User: The target is a protein annotated as nuclear protein SET, from the Patescibacteria group, possibly just one domain of it.

Target sequence: MKKIYIGKSRIDGKGIFAGEFIPKGKLIQYISGTKVKKLPKTKEDSLSIPTWFGLGRSYWMDPGNGSFRYLNHSCDPSAAVSGTKSLVALRDIPQNEEITFDYSMTDADPLWEMACSCKAKNCRGTIHSIQFVSPDIFKKHMPHVPRYFQRLYLRTYVSGKVKSKNHAG

Starting minibinder, 71 residues: NEENDPSPAGRRRRRIDRLLRDLFHDEFGLSDRQADILRDASRKYEDGDFSGLPAVDADPTLAAFFDFLYN

A model of the two together, with the target as the first chain:
Amino acid sequence: MKKIYIGKSRIDGKGIFAGEFIPKGKLIQYISGTKVKKLPKTKEDSLSIPTWFGLGRSYWMDPGNGSFRYLNHSCDPSAAVSGTKSLVALRDIPQNEEITFDYSMTDADPLWEMACSCKAKNCRGTIHSIQFVSPDIFKKHMPHVPRYFQRLYLRTYVSGKVKSKNHAG
Amino acid sequence: NEENDPSPAGRRRRRIDRLLRDLFHDEFGLSDRQADILRDASRKYEDGDFSGLPAVDADPTLAAFFDFLYN
């Protein structure tokens, strides 16, 4: 596995950084945490959920006090989750570059939204769960989208039942 | 015909449709015809209408993909 470290982020607070050069497609680390069950039913529920990694409709991985609590979002991410917990490089990551992930790719809560300050050229401004991600963005992540979220995304679009936020744009 | 709607909403709908066809082709190897069959069957299936399933079942690739989506 690749060396990583915690440092000061230019995105938000602390971040995770590459401790060495990481080639595209390489496994960075396995994301660790505690499996937690919670089904948000209101906007307040969604706002009260910590930044956890989605595992399914009502299951989450809580990184707790582990380093992955500092994995920041970017709309132009350097990494993705493959399988359930494999963090893999989407592109070459130079040593000392911040490792980032697209939070939408592991979130199924249709009530969730977050203001984004990643500063990427293609920043979406406000991010939402995977159902609202445009097909061109989803395609760029494949095959590095967890199976549950692949199924959820594809069913939403093949059936034509995309919610109103950024649907059919 | 809605597929020829010249409005901004019509243009946006056609762009999303193109992006979806590209996604199905590039990531899943589905032709445009296969993707159309899949979308029609899925739309009906989620409404409890199974009339699209014979076309899916006649194509082993579509049958496997439909199974992936719903099972």

Where is the site?

Reply: It is a mostly helical patch. The target offers nonpolar surface at Pro135, Phe138, Met142, Tyr153, Leu154, Tyr157 and Val158, along with positively charged Lys139, Arg147, Arg151, Arg155 and Lys161. None of these binders has been made or tested, so every structure and binding effect is a prediction.

User: What does Leu20→Ser with Asn71→Gln do to the binder?

Reply: Leu20, in helix 1, rests against target Pro135 and Tyr157, while loop residue Asn71 grazes Arg151. This mutant is far less likely to bind, by the model, than its parent, the best design so far. It has no reliable placement on the target, and the two mutations' effects cannot be separated.

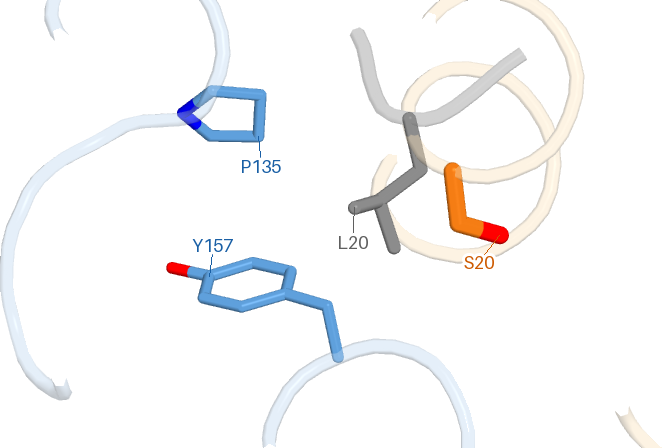
Leu20→Ser near target Pro135 and Tyr157, with the old side chain gray, the new one orange and target residues blue. Each close-up shows one of several predicted models, with close polar atoms joined by dashes; some don't hold up in repeat predictions, and the text doesn't count them.

User: What about Ala35→Tyr?

Reply: Ala35, in helix 2, has no consistent target contact. Predicted affinity decreases sharply, so the parent stays. No dependable bound structure emerges to show why.

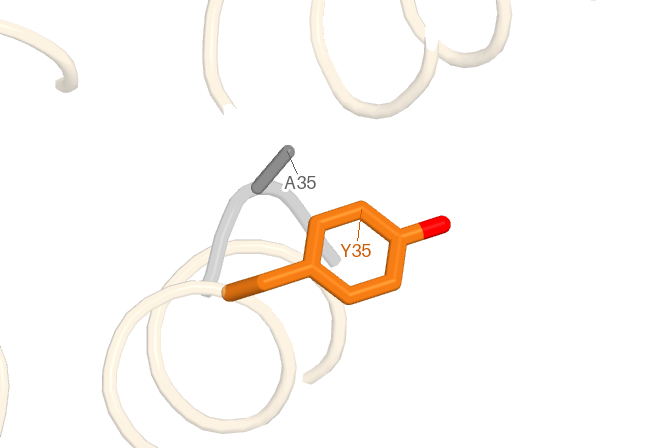
Ala35→Tyr laid onto the parent's pose, with no target residue close enough to draw.

User: And Leu20→Tyr?

Reply: This replaces the leucine touching target Pro135 and Tyr157. The mutant is far inferior by the score and is dropped. Its placement is uncertain, but the bulkier ring may not fit the space leucine occupies.

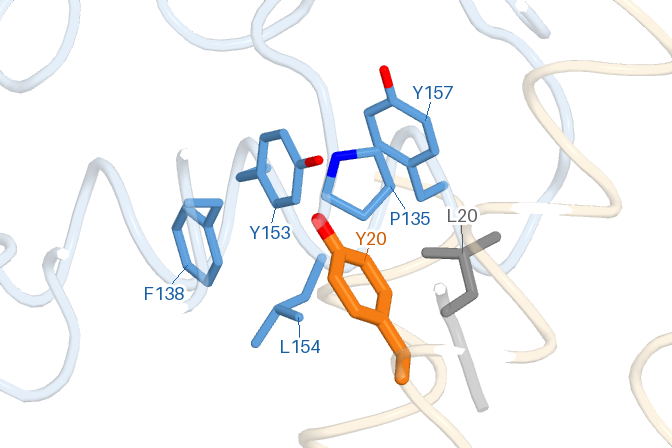
Leu20→Tyr laid onto the parent's pose, among target Pro135, Phe138, Tyr153, Leu154 and Tyr157.

User: How does Leu19→Ile with Glu46→Asp fare?

Reply: Leu19, in helix 1, touches target Pro135 and Asp136. Glu46, in helix 2, forms a salt bridge with target Arg155 and meets Ser159. The modelled interaction gets much weaker, and neither mutation is kept. No clear binding arrangement appears. Isoleucine's different branching or aspartate's shorter reach could be responsible.

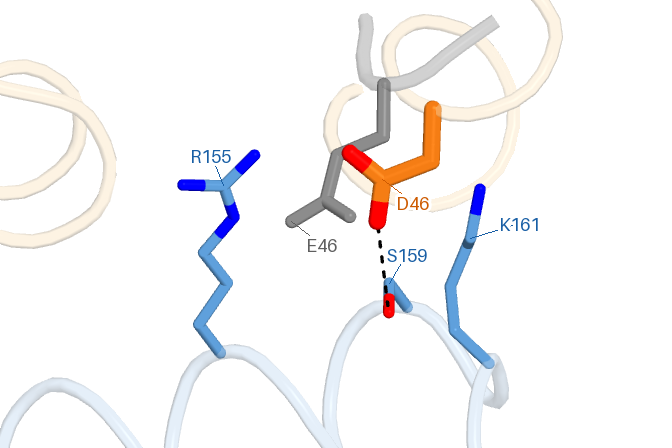
Glu46→Asp beside target Arg155, Ser159 and Lys161.

User: What happens with Arg12→Glu?

Reply: Arg12, in helix 1, makes no lasting contact with the target. Predicted affinity increases, and this mutant becomes the parent. Glu12 makes none either, but binder Leu69 gains a backbone hydrogen bond to target Arg155, while Glu46 loses its salt bridge to that arginine. The benefit may be electrostatic: glutamate interrupts a run of binder arginines and could ease repulsion within the helix or from the positive site.

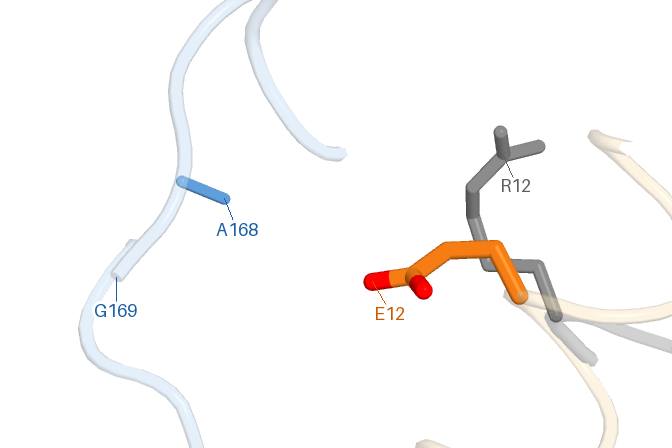
Arg12→Glu with target Ala168 and Gly169.

User: And Glu27→Ser with Glu46→Ala?

Reply: Glu27, in helix 1, lies against target Lys139 and Met142, and Glu46 now meets Ser159 and Lys161. The mutant is inferior by the score, so the parent stands. Ser27 keeps only Met142 and Ala46 only Lys161. Elsewhere, binder Arg43 gains a hydrogen bond to the backbone of target Val158, while binder Leu38 loses touch with that valine. The smaller side chains probably cover too little surface, though either could be to blame.

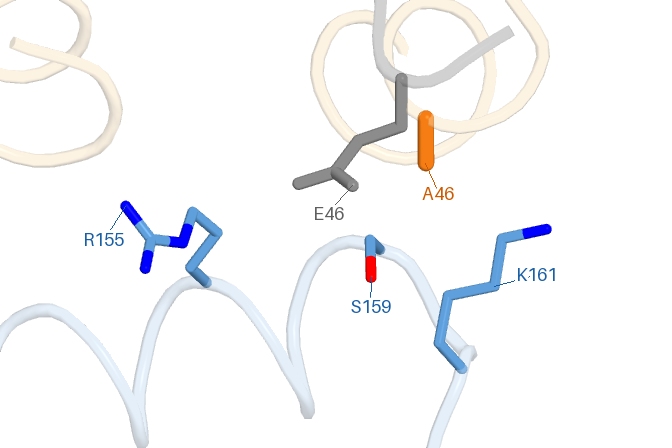
Glu46→Ala beside target Arg155, Ser159 and Lys161.

User: What does Leu20→Ser do alone?

Reply: In this parent, Leu20 leans on target Tyr157. The modelled interaction gets weaker, and the mutant is set aside. Ser20 only brushes Tyr157 and Val158. Binder Leu23 picks up target Tyr153 and Leu154, Ile16 trades Pro135 for Val162, and Asp26 loses contact with Lys139. These shifts apparently fail to make up for the lost packing.

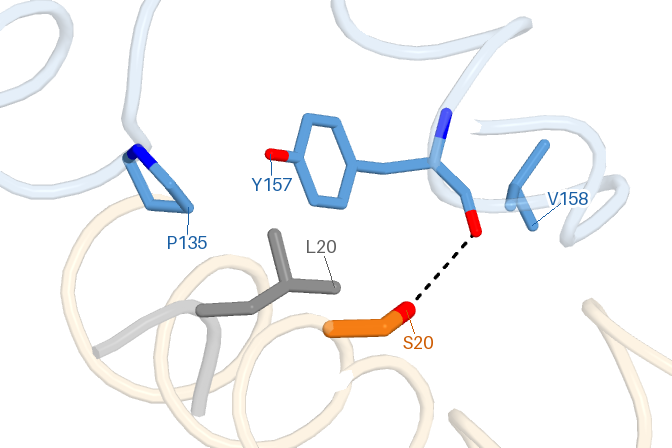
Leu20→Ser near target Pro135, Tyr157 and Val158.

User: What about Leu20→Ser with Glu27→Leu?

Reply: The parent's Leu20 touches target Tyr157, and its Glu27 touches Lys139 and Met142. This mutant is more likely to bind, by the model, and both mutations carry forward. Leu27 keeps glutamate's partners and adds target Phe138, which binder Leu23 gives up while gaining Tyr153. Ser20 again only skims the surface.

Since Ser20 alone is a setback on the same parent, the gain points to Leu27, at least alongside serine. Despite the nearby lysine, this position seems to suit a nonpolar side chain that can nestle against Phe138 and Met142.

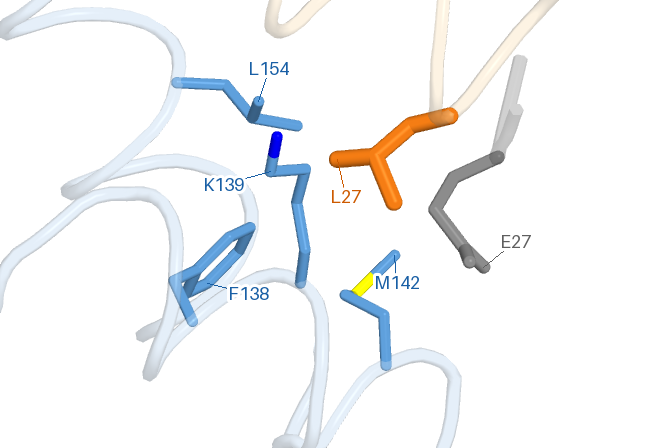
Glu27→Leu among target Phe138, Lys139, Met142 and Leu154.

User: How about Arg43→Asn with Glu46→Met?

Reply: Arg43, in helix 2, touches target Ser159 and hydrogen-bonds to its backbone. Glu46 now forms a salt bridge with target Lys161. Predicted affinity decreases, so both original residues stay. Asn43 preserves the Ser159 contacts, but Met46 hardly reaches Lys161. Losing the charge pair is a plausible cause, although neither mutation is isolated.

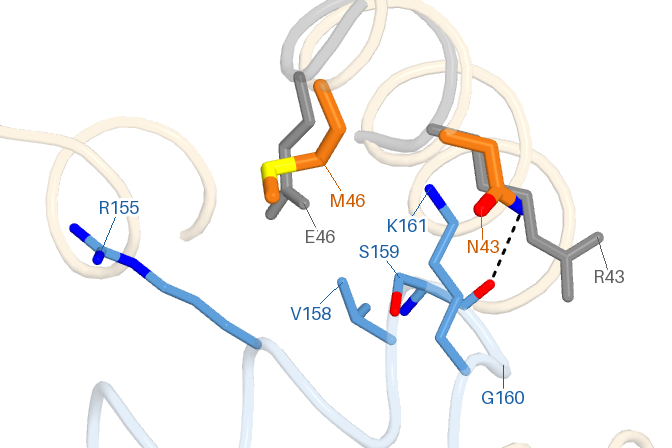
Arg43→Asn and Glu46→Met near target Arg155, Val158, Ser159, Gly160 and Lys161.

User: And Leu27→Tyr?

Reply: Leu27 sits against target Phe138, Lys139 and Met142. The modelled interaction gets far weaker, and leucine stays. The mutant cannot be placed with confidence. Tyrosine may be too large for a spot that seems to prefer a medium-sized, nonpolar side chain.

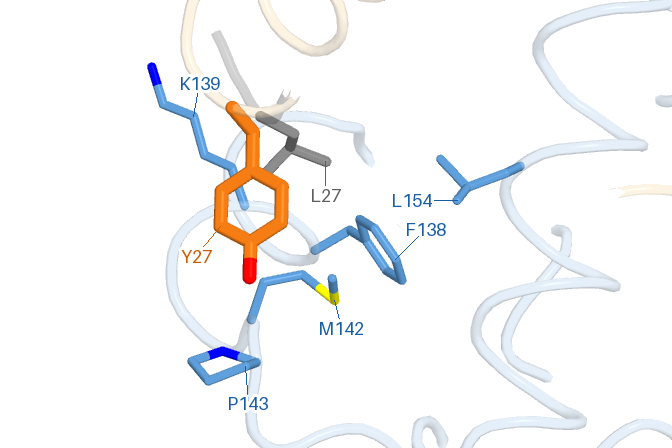
Leu27→Tyr among target Phe138, Lys139, Met142, Pro143 and Leu154.

User: What does Glu12→Val do?

Reply: Glu12 has no regular partner on the target. By the score, the mutant is far inferior, so glutamate remains. Val12 has no partner either. Binder Asp47 gains a salt bridge with target Lys161 and Leu23 loses Tyr153, which hardly explains so large a drop. Glutamate outperforms both arginine and valine here, so its negative charge may matter, and valine also tends to destabilize helices.

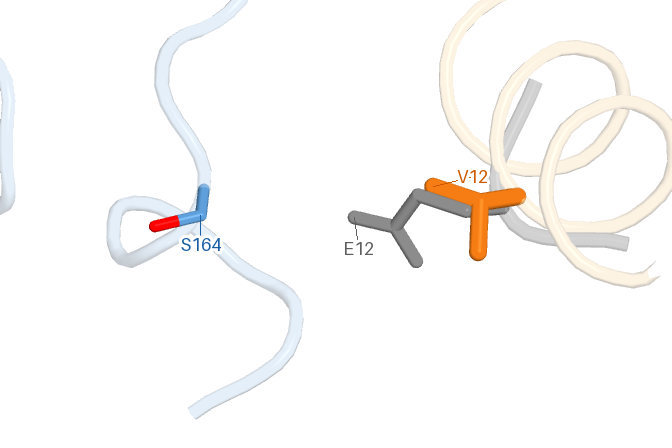
Glu12→Val with target Ser164.

User: What about Ser42→Ala?

Reply: Ser42, in helix 2, touches target Val158. Predicted affinity increases, making this the new parent. Ala42 meets the same valine, so the contacts alone do not explain the gain. Alanine favors helices, and it may also spare the cost of holding a hydroxyl against a nonpolar neighbor.

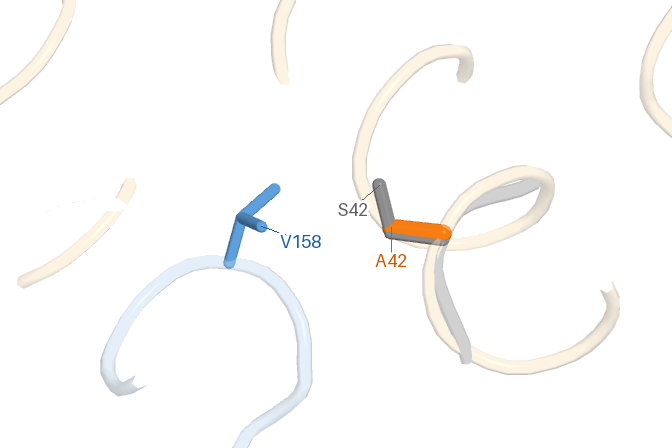
Ser42→Ala beside target Val158.

User: And Leu23→Val?

Reply: Leu23, in helix 1, reaches target Lys139, Tyr153, Leu154 and Tyr157. By the model, the mutant is much less likely to bind, and it is discarded. Val23 loses those partners and touches only Pro135. The shorter side chain probably cannot reach into the middle of the nonpolar patch.

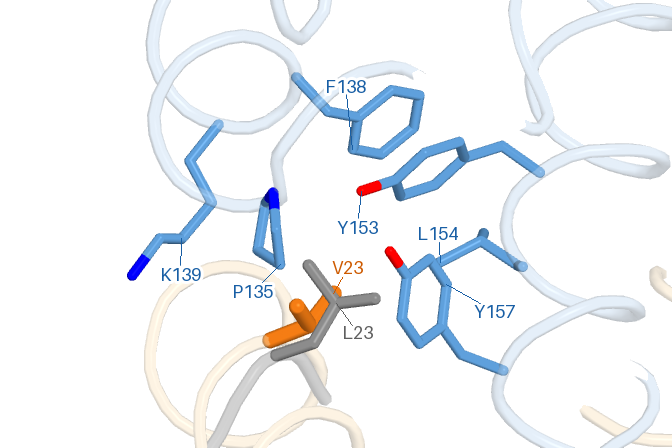
Leu23→Val among target Pro135, Phe138, Lys139, Tyr153, Leu154 and Tyr157.

User: How does Ala35→Tyr with Asn71→Gln fare?

Reply: Ala35 still lacks a steady contact, and Asn71 grazes target Arg151. The mutant is superior by the score and becomes the parent. Tyr35 settles against target Val158 as binder Ala42 loses that contact, and Ile16 gains target Tyr157. Gln71 only grazes Arg151.

The ring may cover Val158 better, but neither mutation can take sole credit. Ala35→Tyr alone is a large setback in the starting design, so its effect seems to depend on Gln71 or the mutations kept since.

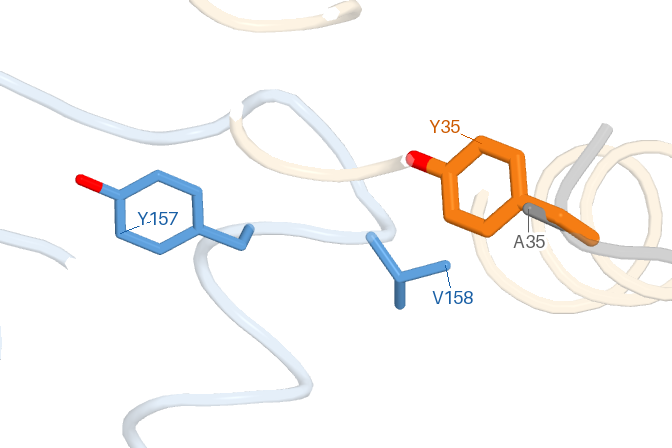
Ala35→Tyr near target Tyr157 and Val158.

User: What happens with Phe24→Tyr?

Reply: Phe24, in helix 1, lies against target Leu154 and Val158. Predicted affinity is about unchanged, and the parent stays. Tyr24 keeps both contacts and adds a hydrogen bond to the backbone of Leu154. That bond may only repay the cost of taking the hydroxyl out of water.

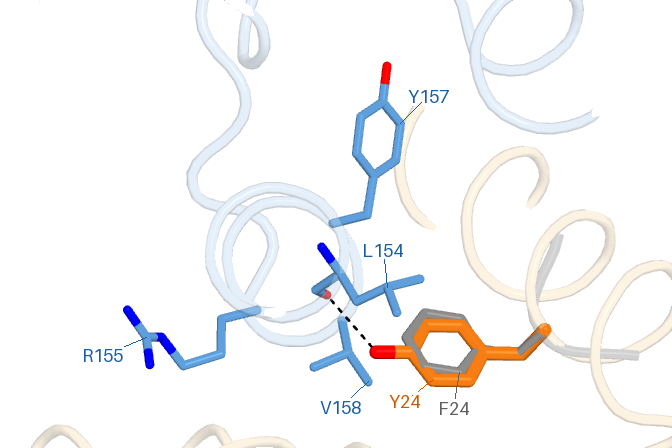
Phe24→Tyr among target Leu154, Arg155, Tyr157 and Val158.

User: And Phe24→Met?

Reply: This removes the ring that touches target Leu154 and Val158. The mutant is roughly level by the score, so Phe24 remains. Met24 reaches both residues, suggesting that a sizable, largely nonpolar side chain matters more here than an aromatic ring.

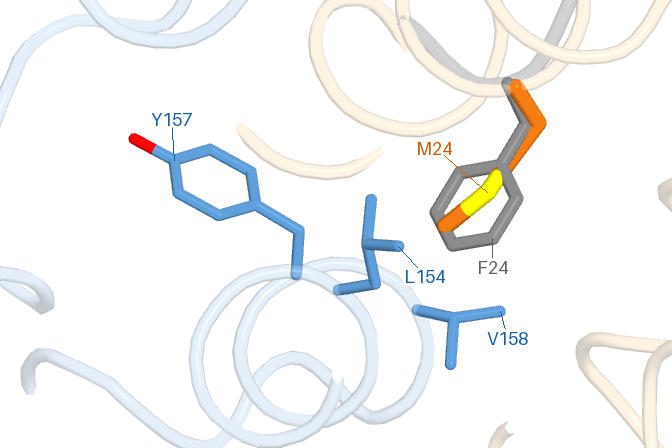
Phe24→Met near target Leu154, Tyr157 and Val158.

User: Which design is best overall?

Reply: The one carrying Arg12→Glu, Leu20→Ser, Glu27→Leu, Ala35→Tyr, Ser42→Ala and Asn71→Gln. Its modelled interaction is far stronger than the starting design's, and its interface is predicted with confidence.

Final sequence: NEENDPSPAGRERRRIDRLSRDLFHDLFGLSDRQYDILRDAARKYEDGDFSGLPAVDADPTLAAFFDFLYQ

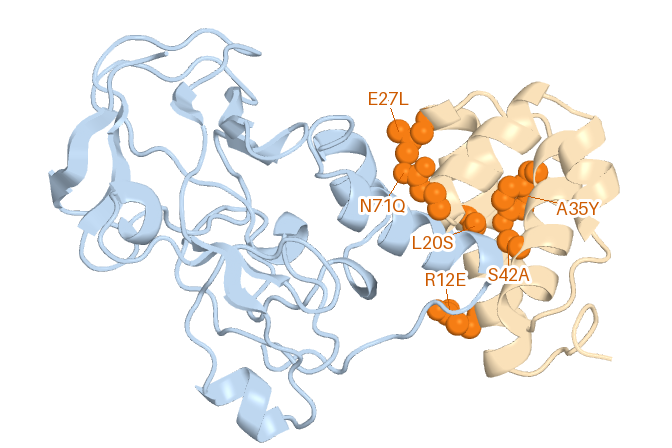
The final complex, with the target pale blue, the binder pale orange and side chains that differ from the start as orange spheres.

User: What does this target want from a binder?

Reply: The predictions favor a nonpolar face with well-matched side chain sizes. On binder helix 1, that means leucine at 23 to reach target Tyr153, Leu154 and Tyr157, leucine at 27 for Phe138 and Met142, and phenylalanine, tyrosine or methionine at 24. Ser20 is acceptable alongside Leu27 and ends up hydrogen-bonded to the backbone of target Tyr157.

On helix 2, they favor alanine at 42 and, in the final context, tyrosine at 35 against target Val158. Around this core, binder Asp26 and Glu46 pair with target Lys139 and Lys161, and glutamate is preferred at 12 despite making no steady contact. Binder Phe68, Leu69 and Tyr70 cover the target's arginines, though no mutant probes them.

The predictions disfavor tyrosine at 20 or 27 and valine at 12 or 23. Replacing Glu46 also looks risky, though that evidence comes only from paired mutations.